The target was non-specific lipid-transfer protein 1 from plum (Prunus domestica), a small, disulfide-stabilized helical protein. Its binding site lay along the N-terminal helical region and neighbouring helices and loops, where small polar residues mix with hydrophobic ones.

Target sequence: ITCGQVSSNLAPCINYVKGGGAVPPACCNGIRNVNNLARTTADRRAACNCLKQLSGSIPGVNPNNAAALPGKCGVNVPYKISASTNCATVK

The starting design was an 87-residue minibinder: SNHRYNLAAAKELAKLFDEFAAKYPNVPVNGFMFMAIDKVEEAKSKKEAKKEVEKILEDLKKKVTPEQAKDVEKLLEDFKKKVDKLN

Structure prediction before any mutation:
Amino acid sequence: ITCGQVSSNLAPCINYVKGGGAVPPACCNGIRNVNNLARTTADRRAACNCLKQLSGSIPGVNPNNAAALPGKCGVNVPYKISASTNCATVK
Amino acid sequence: SNHRYNLAAAKELAKLFDEFAAKYPNVPVNGFMFMAIDKVEEAKSKKEAKKEVEKILEDLKKKVTPEQAKDVEKLLEDFKKKVDKLN
């Protein structure tokens, strides 16, 4: 899995993580796609690191909105989407 | 339809950045990629998307070697061609 795959699938989430509101269906589909692409522990750690970099690079990301995405989409993401997540502990 | 176009453009852009990163793994491109994808998602037209991506890639060119800058320009030209093929 690459950061290009992660970021392009999650592009529809950007407005929600900045401003809140309704989560677009395409955003939830993107999260499911990333989860499905991340088949190994190494893939899940790589995706985790990409998400940390993504949240730090895009101006105006609300960390609470980012952390709420897996729950709002009903997707089991095996780590918290947060700048503080230690991606090395992701199994 | 505008949503489907923006996502397709973002995926093409991401592929081009991944190719560049594979060739030049020591160049820290992810921040530029993420900013460019953000602008593609916001863009209201192909022209706007190409213009905004061009601005971001001009900044990347300032931070790389002349050889790498040629490949950044190729990335931009390939993106423009791919976007023009999207309806």
């Amino acid at each position: 899995i690459t950061c290009g795959q992660v970021s392009s699938n999650l592009a529809p989430c950007i407005n929600y993580v900045k401003g809140g509101g309704a989560v677009p269906p395409a955003c939830c589909n993107g999260i499911r796609n990333v989860n499905n692409l991340a088949r190994t522990t190494a893939d899940r750690r790589a995706a985790c690191n990409c998400l940390k970099q993504l949240s730090g690079s895009i101006p105006g990301v609300n960390p609470n909105n980012a952390a709420a995405l897996p729950g709002k989409c009903g997707v089991n993401v095996p780590y918290k989407i947060s700048a503080s997540t230690n991606c090395a502990t992701v199994k | 339809s505008n949503h489907r176009y923006n996502l397709a453009a973002a995926k093409e852009l991401a592929k081009l950045f991944d190719e560049f990163a594979a060739k030049y793994p020591n160049v820290p491109v992810n921040g530029f990629m993420f900013m460019a994808i953000d602008k593609v998602e916001e863009a209201k037209s192909k022209k706007e998307a190409k213009k905004e991506v061009e601005k971001i890639l001009e900044d990347l060119k300032k931070k790389v070697t002349p050889e790498q800058a040629k490949d950044v320009e190729k990335l931009l030209e390939d993106f423009k061609k791919k976007v023009d093929k999207l309806n």

On binder helix 1, D18 hydrogen-bonded to target T2 and the backbone of target G4. On helix 2, F34 lay among target C3, S7, Q53, L54 and S57, while binder D38 and E42 formed salt bridges with target K18. Each trial mutated the best design so far, the current lead, and was compared with it. All structures and binding outcomes were predictions from modelled interfaces, not measurements.

## Trial 1

The predicted verdict on A10->Y with F34->L was reduced binding. The tyrosine leaned more firmly on target S8 and A11, but leucine kept only target L54 from the phenylalanine's broad patch. Binder H3 and L7 also lost target P12, and binder K11 lost target S8. These losses probably outweighed the gain, although the mutations were not separated.

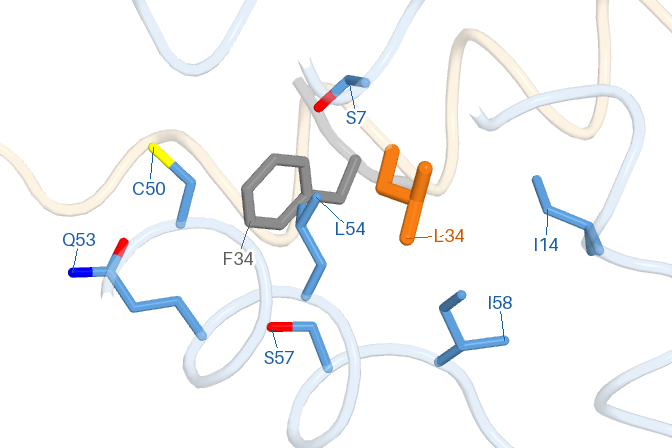
Binder F34->L near target S7, Q53, L54 and S57, with the old side chain in gray, the new in orange and target residues in blue. The close-ups each come from a single predicted structure, whose polar contacts are dashed; the description keeps to bonds found in a majority of the models.

## Trial 2

D18->E in the binder was expected to lower affinity sharply. Aspartate had hydrogen-bonded to target T2 and the G4 backbone, whereas the variant could not be placed reliably. Glutamate keeps the charge but adds a methylene group, so this site at the start of a target helix appeared to demand a precise reach.

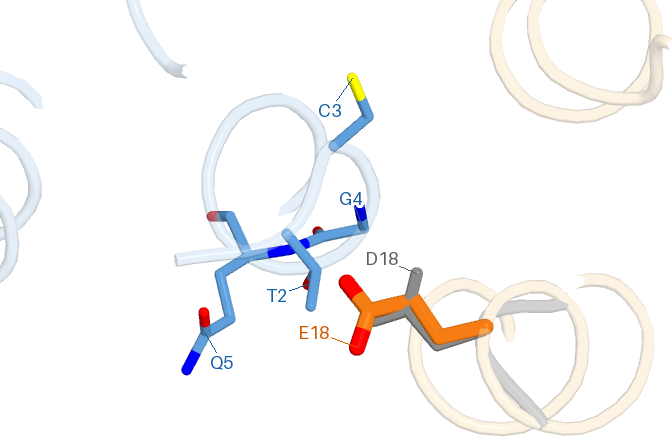
Binder D18->E, laid onto the earlier design's pose, beside target T2, C3, G4 and Q5.

## Trial 3

The computed annotation for K11->Q, D18->E and F34->T was strongly affinity-reducing. No dependable binding arrangement emerged. The glutamate had been enough to do this alone, so any further cost of replacing the lysine beside target S8, or the aromatic ring against target S7 and L54, remained hidden.

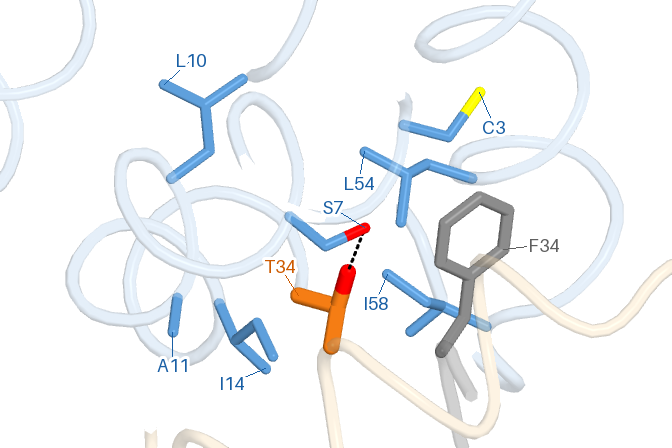
Binder F34->T among target C3, S7, L10, I14 and L54.

## Trial 4

What A14->I, M33->V and E42->W did to modelled binding was weaken it greatly. The alanine had rested against target G4, the methionine against target C3 and G4, and the glutamate had paired with target K18. The variant's placement was uncertain. Branched side chains may have crowded the close approach to the target glycine, but no single mutation could be blamed.

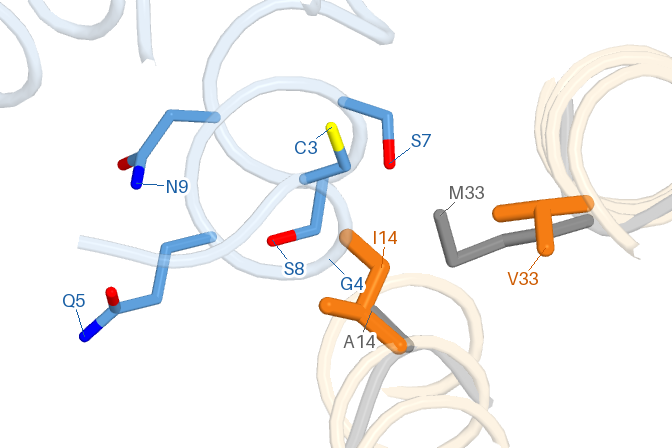
Binder M33->V and A14->I, laid onto the earlier design's pose, near target C3, G4, S7 and S8.

## Trial 5

For I37->R with E41->Q, the predicted verdict was greatly reduced binding. The original residues had touched target S7 and A11, respectively, and no trustworthy arrangement replaced theirs. A long, charged arginine might fit poorly where a compact hydrophobic residue met the target helix, though the glutamine could also have contributed.

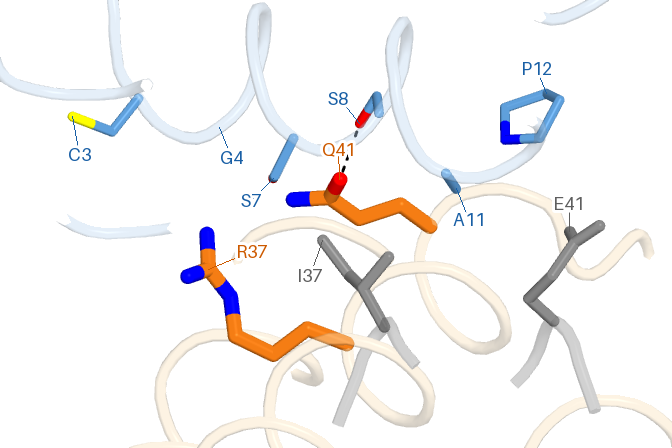
Binder I37->R and E41->Q beside target S7, S8, A11 and P12.

## Trial 6

F34->V with E41->K was expected to lower affinity severely. Valine has much less reach than the ring that had stretched from target C3 to L54, and lysine reversed the charge beside target A11. Either could have mattered, and the modelled complex was too uncertain to tell.

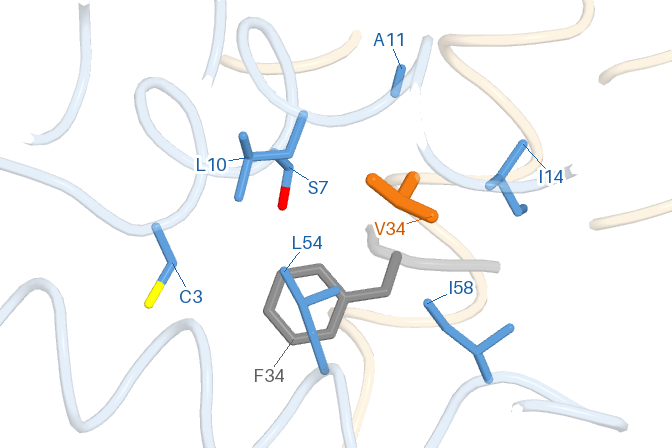
Binder F34->V among target C3, S7, I14, L54 and I58.

## Trial 7

The predicted annotation for D38->W was roughly affinity-neutral. Aspartate had touched target I14 and I58 and formed a salt bridge with target K18. Tryptophan instead lay against target I14, K18 and P59, while binder H3 lost target P12. New nonpolar contact may have offset these losses. The starting design remained the current lead.

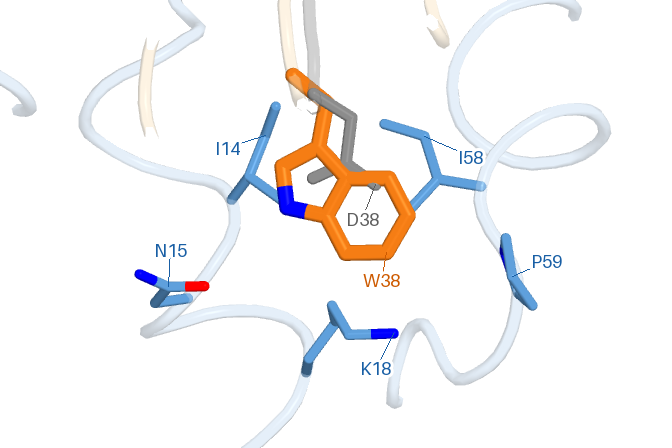
Binder D38->W beside target I14, N15, K18, I58 and P59.

## Trial 8

What D38->A did to predicted binding was strengthen it. Alanine gave up the salt bridge to target K18 and only grazed target I14 and I58, and binder H3 again lost target P12, so the contacts did not explain the gain. Possibly alanine favoured the helix and removed a charge from a hydrophobic surface without tryptophan's bulk. The mutation was carried forward.

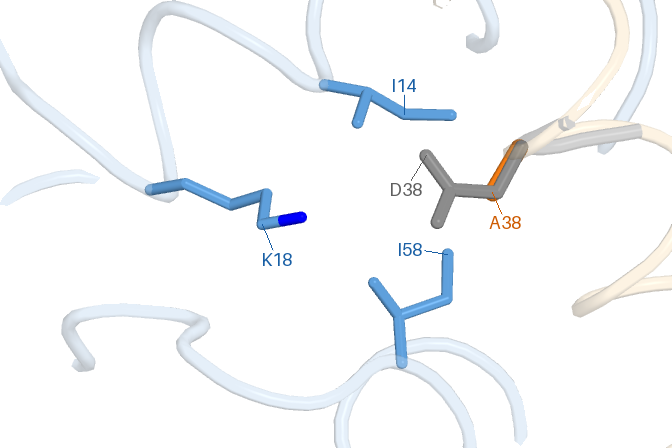
Binder D38->A beside target I14, K18 and I58.

## Trial 9

The computed verdict on A14->G with E41->Y was improved binding. Glycine kept only faint contact with target G4, while tyrosine covered target P12 as well as the A11 that glutamate had touched. Elsewhere, binder M35 reached target I58, and binder E42 lost its salt bridge to target K18. Aromatic rings sit well against proline, a plausible but unisolated source of the gain. Both mutations joined the current lead.

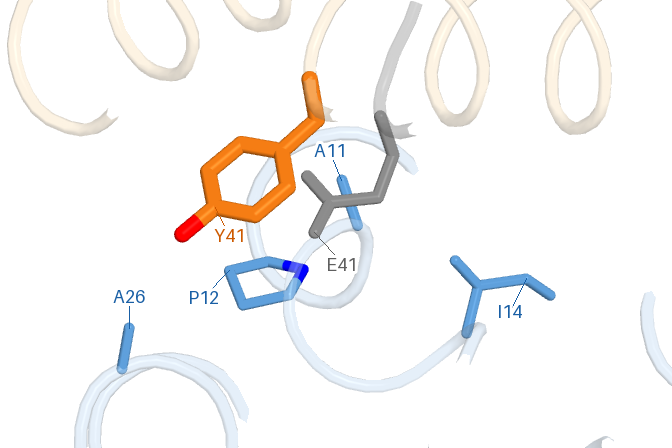
Binder E41->Y near target A11, P12, I14 and A26.

## Trial 10

N26->K in the binder was expected to leave affinity essentially intact. Neither residue made lasting contact with the target from this loop position, so the added charge probably had nothing to act on. The mutation was not kept.

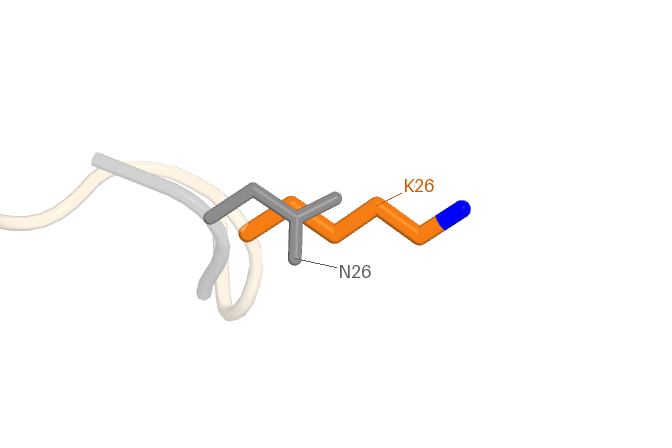
Binder N26->K, with no target residue close enough to be drawn.

## Trial 11

For G14->L with D18->I, the predicted annotation was strongly affinity-reducing. The variant had no reliable position on the target. Isoleucine cannot make the aspartate's hydrogen bonds to target T2 and G4, and leucine added bulk where glycine had just brushed target G4. Either change might have disrupted this end of the interface.

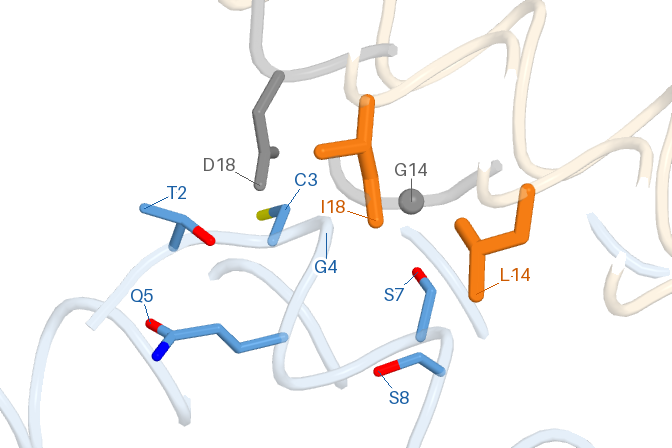
Binder D18->I and G14->L near target T2, G4, Q5 and S8.

## Trial 12

What L7->R did to modelled binding was leave it much as it was. Leucine had only skimmed target S8, and arginine found no steady partner. Binder F34 gained target L10 and A11 while binder K11 lost target S8, shifts that may have cancelled. The current lead was unchanged.

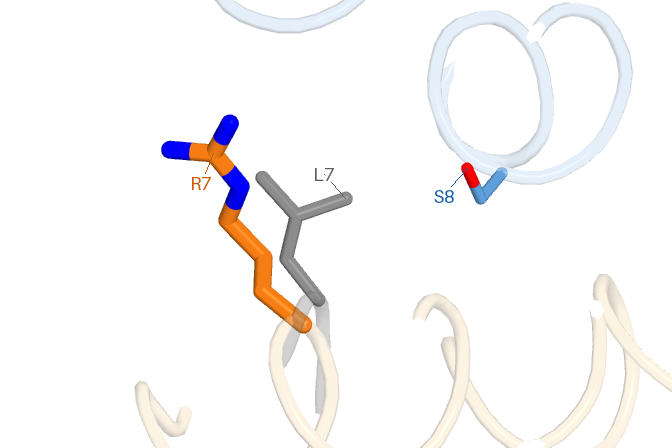
Binder L7->R near target S8.

## Trial 13

The predicted verdict on M33->E was greatly reduced binding. Methionine had lain against target C3 and G4, and glutamate exchanged that contact for a hydrogen bond to the target G4 backbone. The bond apparently could not repay the loss of nonpolar contact and the cost of drawing a charged group out of water.

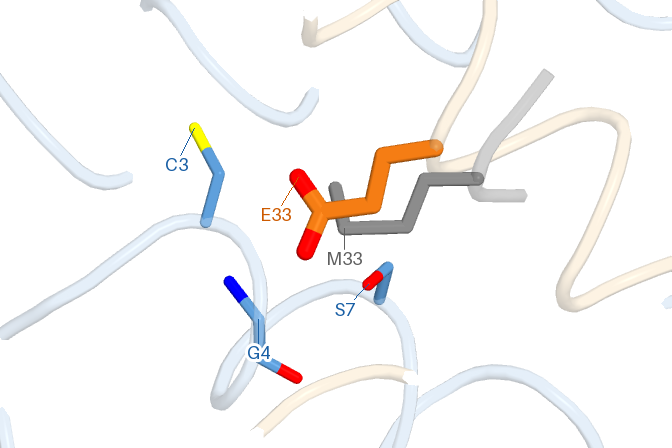
Binder M33->E beside target C3, G4 and S7.

## Trial 14

Together, N30->L, I37->K and E42->K were expected to lower affinity steeply. The asparagine had hydrogen-bonded to target Q53, the isoleucine had covered target S7 and S8, and the glutamate had hydrogen-bonded to target N15. No credible complex emerged. As in trial 5, a positive charge at binder position 37 accompanied a large loss, but again other mutations came with it.

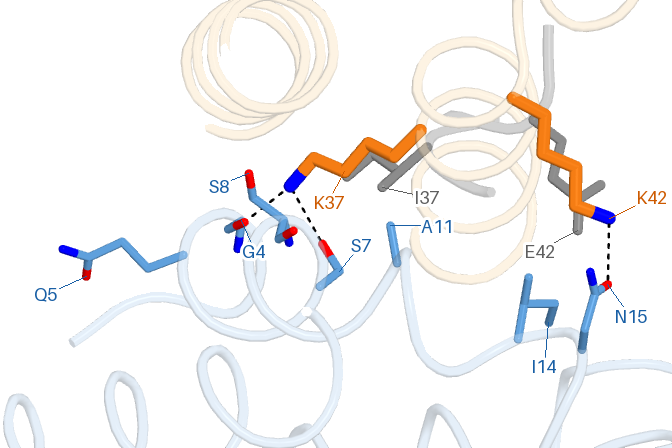
Binder I37->K and E42->K near target S7, S8, A11, I14 and N15.

## Trial 15

The computed annotation for L7->R, E42->Q and E52->D was affinity-enhancing. Glutamine preserved the hydrogen bond to target N15, which needs no charge, while binder R7 and D52 had no steady target partners. Binder M33 gained target S7, and binder F34 gained target L10 and A11. Binder K11 and M35 lost target S8 and I58, respectively.

L7->R alone had produced the same F34 contacts without benefit, suggesting that the gain required at least one of the other mutations. All three were carried forward.

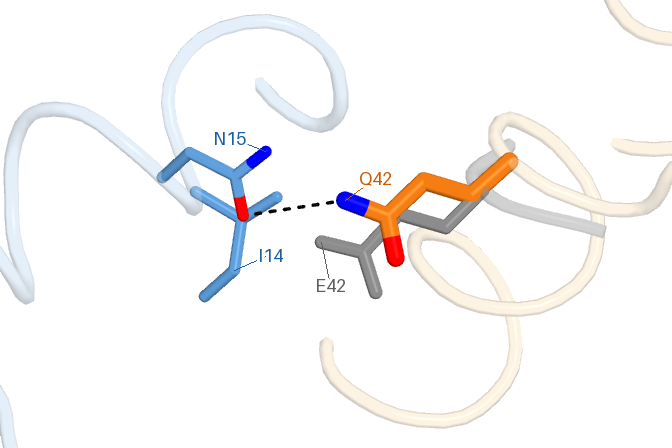
Binder E42->Q beside target I14 and N15.

## Trial 16

What D18->S, F34->L and Y41->F did to predicted binding was weaken it. The binder adopted a different pose. Serine lay loosely near target K18 and P59 rather than bonding to target T2 and G4, and binder position 41 moved from target A11 and P12 to Q53. Leucine kept target S7, A11, I14 and I58 and added a backbone hydrogen bond with S7, but lost target L10 and L54. Removing the aspartate may have freed the binder to shift, though the causes could not be separated.

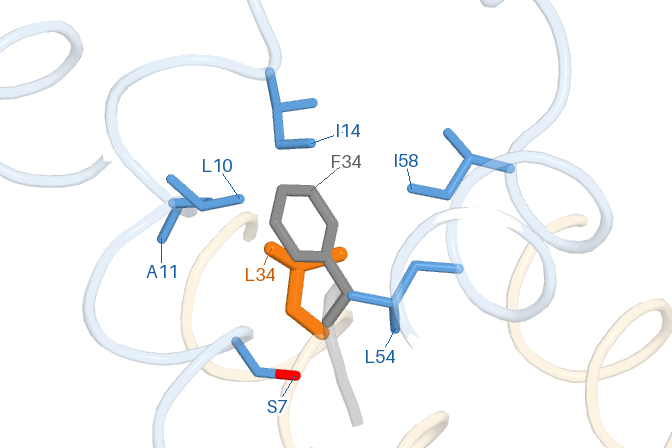
Binder F34->L among target S7, L10, A11, I14, L54 and I58.

## Trial 17

The modelled verdict on K11->T, M33->N and I37->Y was greatly reduced binding. The variant could not be positioned with any certainty. Since the lysine had hardly reached target S8, the likelier causes were a short polar residue replacing methionine against target C3, G4 and S7, or a bulky ring replacing isoleucine against target S7 and S8.

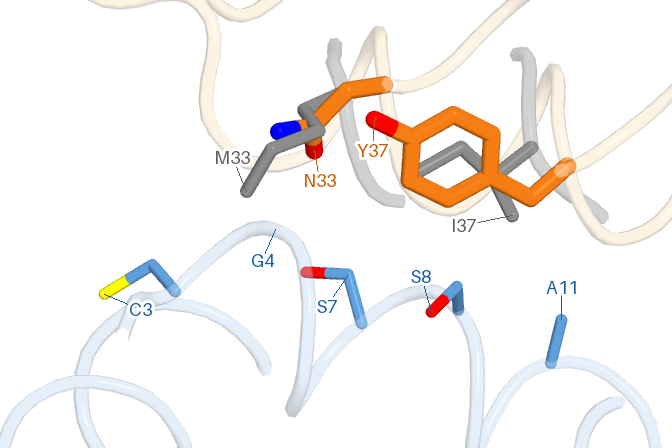
Binder I37->Y and M33->N near target C3, G4, S7, S8 and A11.

## Trial 18

K50->I with E54->K was expected to leave affinity about the same. Both positions lay on binder helix 3 and had no sustained target contact before or after, which probably explained the indifference. Neither mutation was kept.

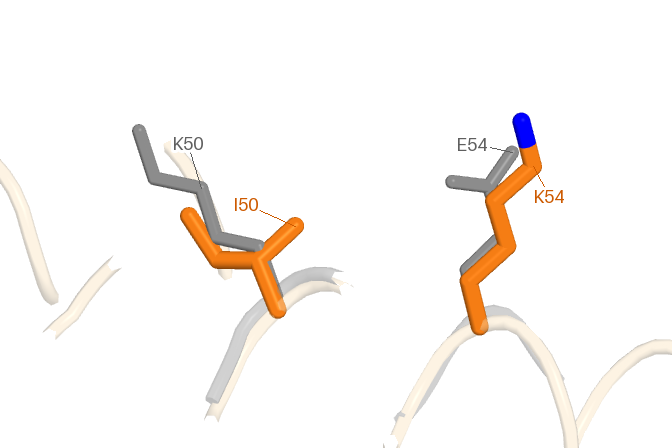
Binder K50->I and E54->K, with no target residue close enough to be drawn.

## The final design and the target's preferences

The best design came from trial 15 and carried L7->R, A14->G, D38->A, E41->Y, E42->Q and E52->D. Its interface was modelled with confidence, and its predicted binding was far better than that of the starting design.

Final sequence: SNHRYNRAAAKELGKLFDEFAAKYPNVPVNGFMFMAIAKVYQAKSKKEAKKDVEKILEDLKKKVTPEQAKDVEKLLEDFKKKVDKLN

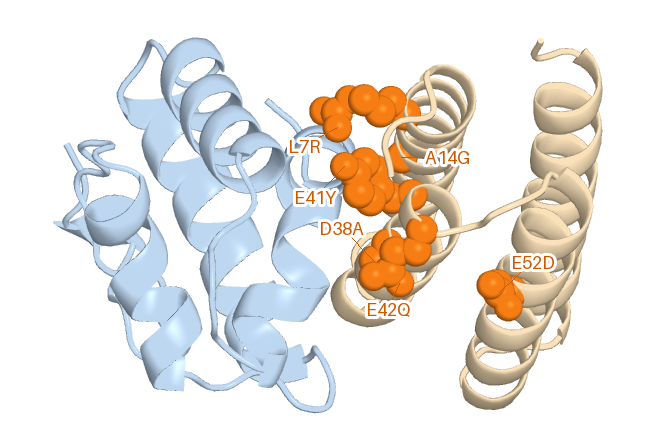
The whole final complex, with the target in pale blue, the binder in pale orange and side chains that differ from the start as orange spheres.

The predictions favoured a precise polar anchor beside a hydrophobic helical face. Single mutations gave the clearest evidence for binder D18, whose short carboxylate side chain bonded to target T2 and G4, and binder M33, whose flexible nonpolar chain covered target C3, G4 and S7. Glutamate was very costly at either position.

Evidence from combined mutations was less direct. It favoured an aromatic binder F34 in the patch around target L10, I14, L54 and I58, an aliphatic binder I37 against target S7 and S8, and binder Y41 over target A11 and P12. The amides of binder N30 and Q42 supplied hydrogen bonds to target Q53 and N15, respectively.

Small residues suited binder position 38, beside target I14, and probably binder position 14, opposite target G4. Salt bridges to target K18 appeared dispensable. The changes to avoid, by these predictions, were replacing the aspartate anchor, putting charge at binder positions 33 or 37, shrinking binder F34, and adding bulk at binder position 14.